The surface this nanobody covers on ribosome-binding factor A, from a Nitrospinota bacterium, spans a helix near the start of the chain, several sheet strands and a helical stretch near the end. All structures and binding changes here are computed predictions, not measurements.

Target: MLSFKRSERVREMMIEEISDIIRNELKDPRIGFVTVMDADVAHNLRHADIYVSPMGTEEQKKNTIKGITSAAPFIRRLLGQRMKIKFVPEIAFKWDHTAEYSDRINRLLHSIKDKKGPTDDPAGR

Starting nanobody: QVQLVESGGGSVQAGGSLRLSCAASGYTVSNRLMGWFRQAPGKEREGVAALITAFGTPYYADSVKGRFTVSLDNAKNTVYLQMNSLKPEDTALYYCAAIRPYFTTRDLEKAILYWGQGTQVTVSA

The predicted pose of the binder on its target:
Amino acid sequence: MLSFKRSERVREMMIEEISDIIRNELKDPRIGFVTVMDADVAHNLRHADIYVSPMGTEEQKKNTIKGITSAAPFIRRLLGQRMKIKFVPEIAFKWDHTAEYSDRINRLLHSIKDKKGPTDDPAGR
Amino acid sequence: QVQLVESGGGSVQAGGSLRLSCAASGYTVSNRLMGWFRQAPGKEREGVAALITAFGTPYYADSVKGRFTVSLDNAKNTVYLQMNSLKPEDTALYYCAAIRPYFTTRDLEKAILYWGQGTQVTVSA
């Protein structure tokens, strides 16, 4: 297996396990409804950015962010136990509020200019 | 190696419908940002739709809102673009794209990780 396939497998496992930990293992009453959107795992597996989106009122979102941020070391510990890996990535949560992310996506849809595809895209032109 | 393979293009009369498929290999589409773009002859490539697959949250260019629907089939690792009420101005080469989970408005040209090769859609009056 190539290193790309290994990092994709780790990404999928981290998303599943972190989602379950947040749903079932955190007792902090500040934590409301949140979805893990994606994970970006460094090639050396020492760091991962976890992209999450909180739901609810602005106050509920703020409290969820605080609760999950404070729980990050605990989440990392549980992740290591669940994944049975020797070196557990450092985890940084990246918070993406729906309105701000929506604006960036809309700008992307309206501003991509022609190239013959990205130069690193093996399938693109 | 990552491949995005579009299919479902073809010729149709105005008012007709087509469904495009984007089958991914080497890249899991769940918990990603996936997009559809198009390029008509003599024009710049433009965005059509995007999907935050974790939420099923769609985004559309103004010119296609209400007529196009983007969706996901996780089991098939495939993103779809349902195109209804097609118009001659929808004639273009349609591309699937994998979009970075985090990008800034300064880096929009670097926002696309992978492009597909495209599928032709032709709408006659």

Residues are numbered sequentially along each chain, not by an antibody scheme. Each round makes one mutation in the template, the best nanobody so far.

## Round 1

The starting nanobody has no reliable pose, so its contacts are unknown. What does serine in place of Phe55, in CDR2, do?

The ranking barely moves. The pose remains uncertain, leaving no contacts to interpret.

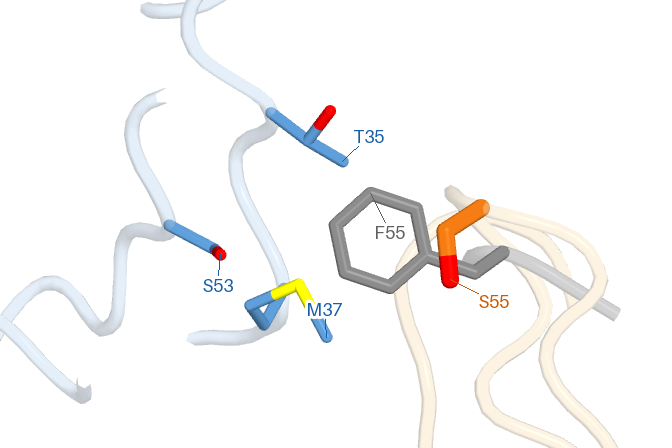
Serine in place of Phe55 near target Thr35, Met37 and Ser53, with the old side chain gray, the new orange and target residues blue. Each close-up shows one of several predicted models, with close polar atoms joined by dashes; the text counts only contacts that most of the models share.

## Round 2

Thr28 in CDR1 has no known partner either. How does arginine fare there?

Predicted binding is about the same. The added charge does not settle the nanobody onto the target.

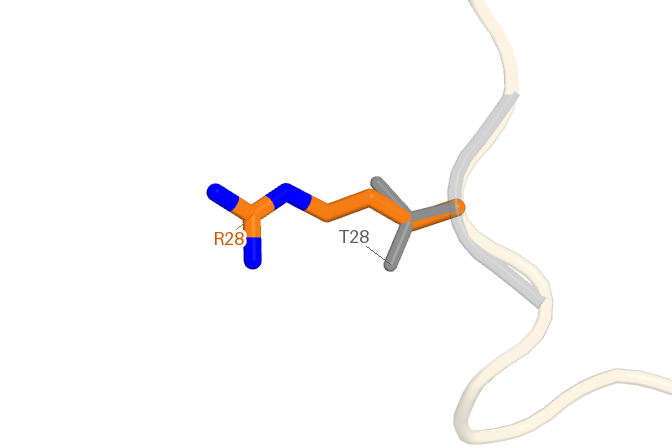
Arginine in place of Thr28, with no target residue close enough to draw.

## Round 3

What about isoleucine in place of Tyr59, a CDR2 residue whose contacts are still undefined?

This ranks level with the template, again without a dependable pose.

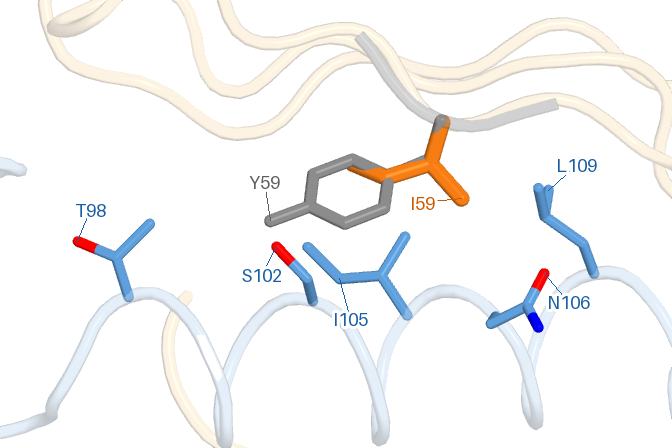
Isoleucine in place of Tyr59, with target Ser102, Ile105 and Leu109.

## Round 4

Ala111 in CDR3 cannot yet be placed against the target. What follows from putting isoleucine there?

The rank holds steady, so alanine stays. Isoleucine does rest against target Leu108, suggesting that a greasy side chain fits, though without evident benefit.

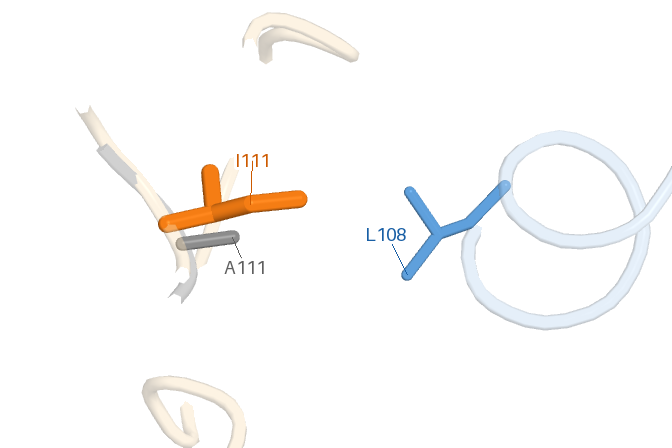
Isoleucine in place of Ala111, with target Leu108.

## Round 5

What happens with glycine in place of Pro101, another CDR3 residue with no established contacts?

The design ranks higher and becomes the template. The backbone of Gly101 hydrogen-bonds to target Tyr101. Proline restricts the backbone and lacks an amide hydrogen, so removing it probably lets the loop adapt to the surface.

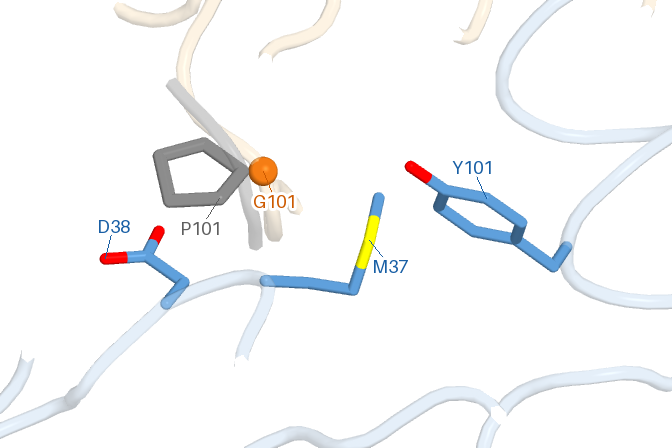
Glycine in place of Pro101, with target Met37, Asp38 and Tyr101.

## Round 6

Tyr59 now hydrogen-bonds to target Ser102 and lies against both it and Ile105. What does glutamine do in its place?

Predicted binding hardly changes. Glutamine keeps only the Ile105 contact, while nanobody Arg32 gains a salt bridge to target Glu12 and Leu33 meets target Tyr101. Gains and losses may cancel.

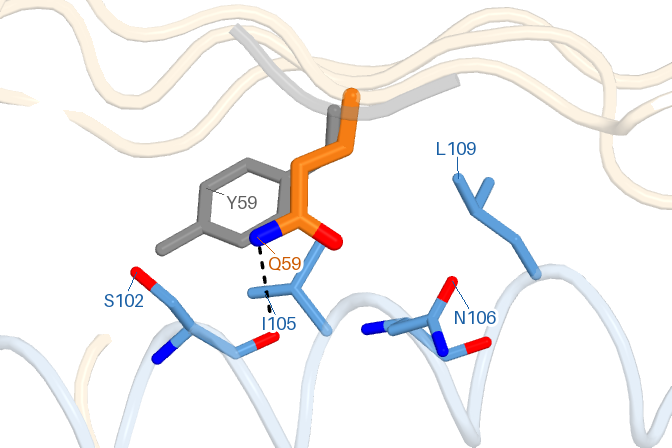
Glutamine in place of Tyr59, with target Ser102 and Ile105.

## Round 7

Arg100 in CDR3 forms salt bridges with target Glu8 and Asp38, but sits near the like charge of target Arg11. How does serine compare?

It is predicted to weaken binding, and the pose becomes unreliable. Short, neutral serine cannot form those bridges, which apparently outweigh any repulsion.

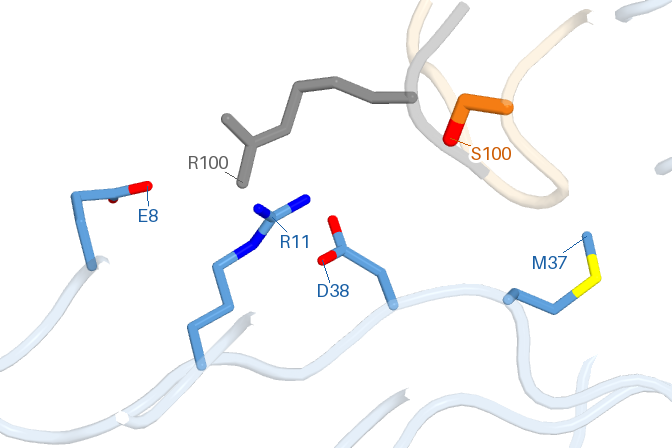
Serine in place of Arg100, with target Glu8, Arg11 and Asp38.

## Round 8

Phe55 leans on target Met55. What comes of isoleucine in its place?

The two designs rank alike. Isoleucine touches target Met55 and Phe33, and nanobody Thr28 gains a hydrogen bond to target Glu16. An aromatic ring seems unnecessary here.

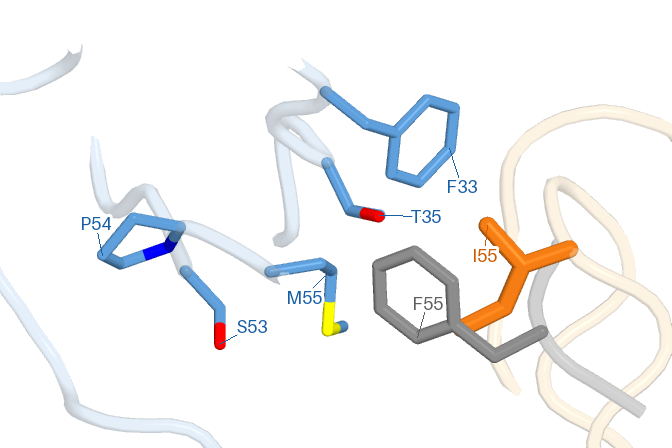
Isoleucine in place of Phe55, with target Phe33 and Met55.

## Round 9

Leu33 in CDR1 rests on target Ile105. What is the effect of aspartate in its place?

The design ranks lower and loses its defined pose. A charge against this hydrophobic patch would shed water without finding a partner, a likely cost.

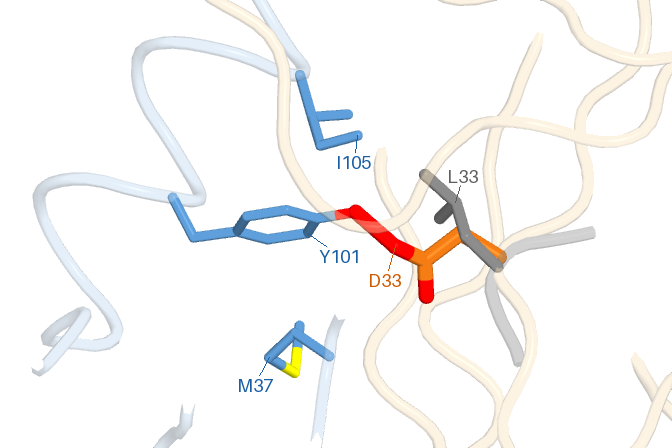
Aspartate in place of Leu33, with target Met37, Tyr101 and Ile105.

## Round 10

Nanobody Tyr102, in CDR3, lies against target Asp38 and Tyr51. How does methionine do there?

It ranks much like the template. Methionine keeps both contacts, and nanobody Arg32 pairs with target Glu12. Filling the space may matter more than having a ring.

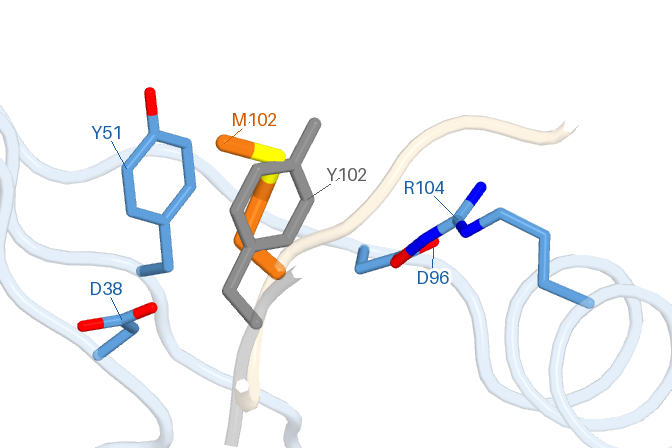
Methionine in place of Tyr102, with target Asp38 and Tyr51.

## Round 11

What about valine in place of Leu33, the residue resting on target Ile105?

This is predicted to strengthen binding greatly, and it becomes the template. The pose shifts, bringing Val33 against target Tyr101. Nanobody Tyr27 meets target Glu12, Arg32 forms a salt bridge with that glutamate, and the backbone hydrogen bond to target Tyr101 passes from Gly101 to Arg100. Nanobody Ile52 loses touch with target Ile105. A shorter, still hydrophobic side chain plausibly lets the neighboring loops seat better.

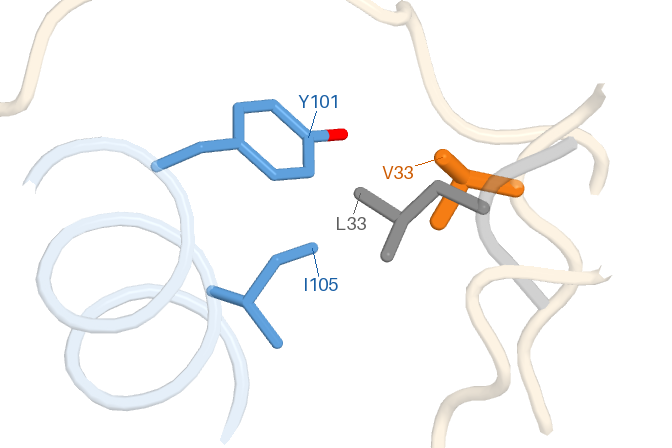
Valine in place of Leu33, with target Tyr101 and Ile105.

## Round 12

Tyr114 in CDR3 only grazes target Glu12. What does histidine change?

Very little, as far as rank goes. Histidine makes no lasting contact, consistent with a position at the rim.

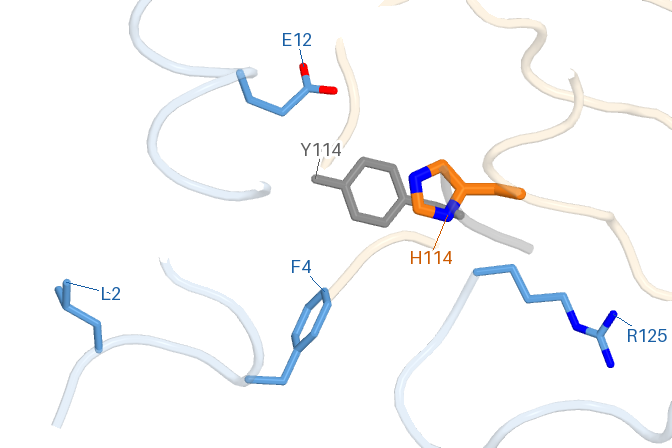
Histidine in place of Tyr114, with target Leu2, Phe4 and Glu12.

## Round 13

Arg32 in CDR1 now forms salt bridges with target Glu12 and Glu16. How does glutamine serve in its place?

It ranks lower. Glutamine holds no steady contact, although nanobody Phe37 picks up target Leu109 and Ile112. The acidic pair probably needs a positive partner.

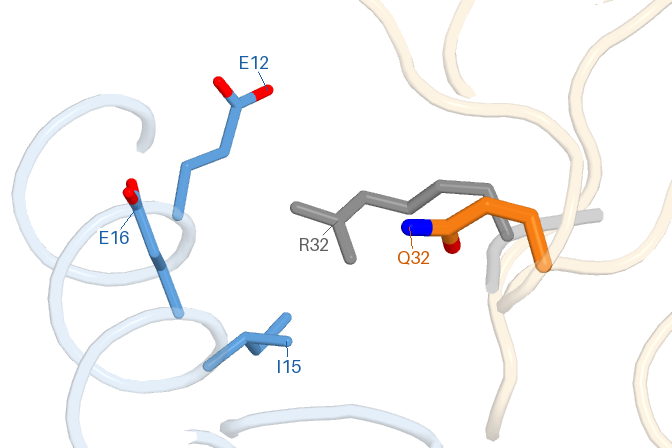
Glutamine in place of Arg32, with target Glu12, Ile15 and Glu16.

## Round 14

Glu109 in CDR3 has no consistent partner on the target. What does leucine bring?

Predicted binding stays about level. Leucine finds no partner either, and a new contact between nanobody Phe37 and target Ile112 brings no clear gain.

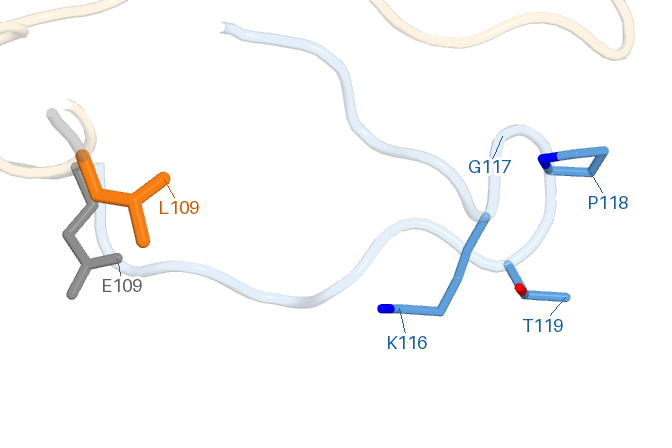
Leucine in place of Glu109, with target Lys116, Gly117 and Pro118.

## Round 15

Ile99 in CDR3 presses on target Leu108. What happens with methionine in its place?

The mutation is predicted to weaken binding. Methionine still reaches target Leu108, but nanobody Phe103 no longer does, while Ile52 regains target Ile105. The longer, more flexible chain may disturb the packing around it.

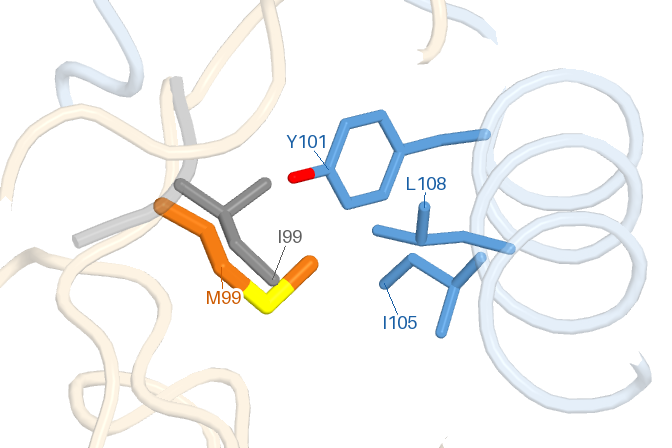
Methionine in place of Ile99, with target Tyr101, Ile105 and Leu108.

## Round 16

Ala111 now also touches target Leu108. How does histidine fare in its place?

It ranks far lower, and no trustworthy pose remains. Isoleucine was tolerated here in the starting design, so histidine's polarity and rigid ring are likelier causes than size alone.

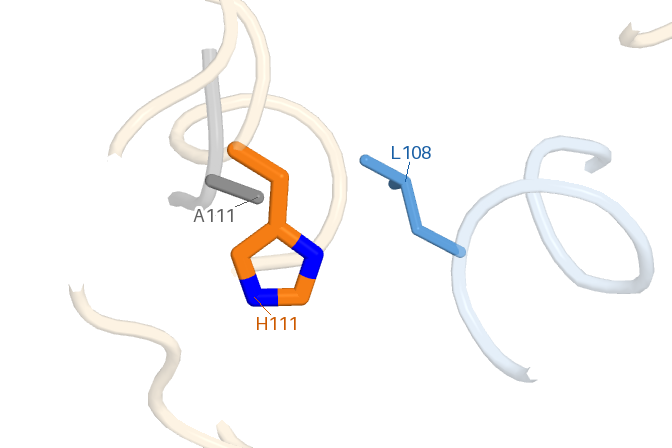
Histidine in place of Ala111, with target Leu108.

## Round 17

Tyr59 still hydrogen-bonds to target Ser102 and touches it and Ile105. What does lysine do in its place?

The design ranks higher and becomes the template. Lysine loses the hydrogen bond but keeps both packing contacts. Nanobody Ala50 gains target Leu109, and Ile52 gains target Ser102 and Ile105. CDR2 may fit more snugly without the ring, though the contacts do not fully explain why glutamine and isoleucine gave no benefit in earlier templates.

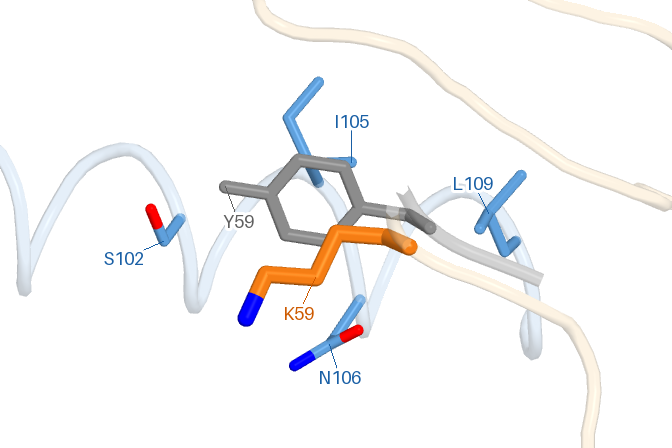
Lysine in place of Tyr59, with target Ser102, Ile105 and Leu109.

## Round 18

Val33 sits against target Tyr101. What results from histidine in its place?

Binding is predicted to weaken sharply, even though histidine touches target Met37 as well as Tyr101. A bulky, polar ring probably suits this spot poorly, given that valine outranks both histidine and leucine and that aspartate ranked below leucine.

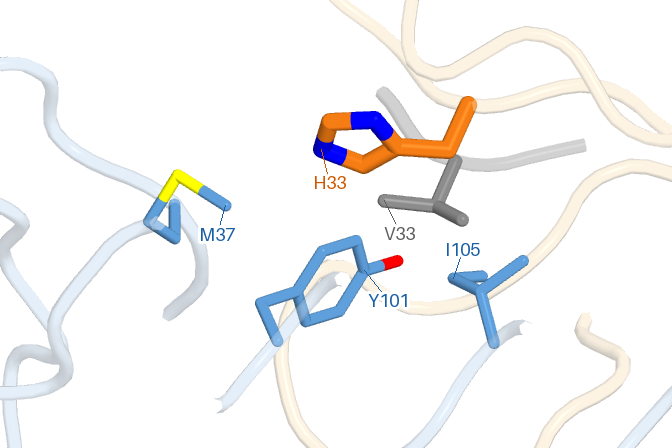
Histidine in place of Val33, with target Met37, Tyr101 and Ile105.

## What the target wants

The best design carries glycine in place of Pro101, valine in place of Leu33 and lysine in place of Tyr59. It ranks far higher than the start, and its predicted interface is moderately confident.

Final nanobody: QVQLVESGGGSVQAGGSLRLSCAASGYTVSNRVMGWFRQAPGKEREGVAALITAFGTPKYADSVKGRFTVSLDNAKNTVYLQMNSLKPEDTALYYCAAIRGYFTTRDLEKAILYWGQGTQVTVSA

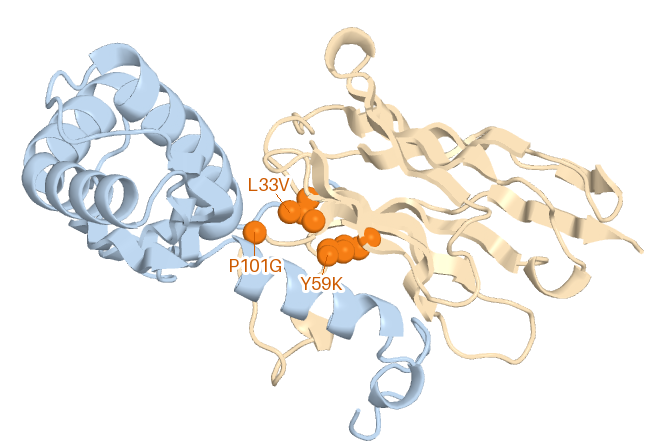
The final complex, with the target pale blue, the nanobody pale orange and the mutated side chains as orange spheres.

The predictions favor hydrophobic cover for the target's helical face at Tyr101, Ile105, Leu108 and Leu109. The nanobody supplies it with compact Val33, branched Ile99 and small Ala111, alongside Phe37, Ala50, Ile52 and Phe103, which were never varied. Lys59 lays its long chain beside target Ser102 and Ile105.

They also favor arginines facing the acidic patches, with nanobody Arg32 at target Glu12 and Glu16, and Arg100 at target Asp38. Flexible Gly101 joins nanobody Tyr102 in making backbone hydrogen bonds to that aspartate. Nanobody positions 55, 102, 109 and 114 appear more forgiving.

The changes to avoid, by these predictions, are losing either arginine's charge, proline at nanobody position 101, methionine at 99, charge or polar bulk at 33, and histidine at 111.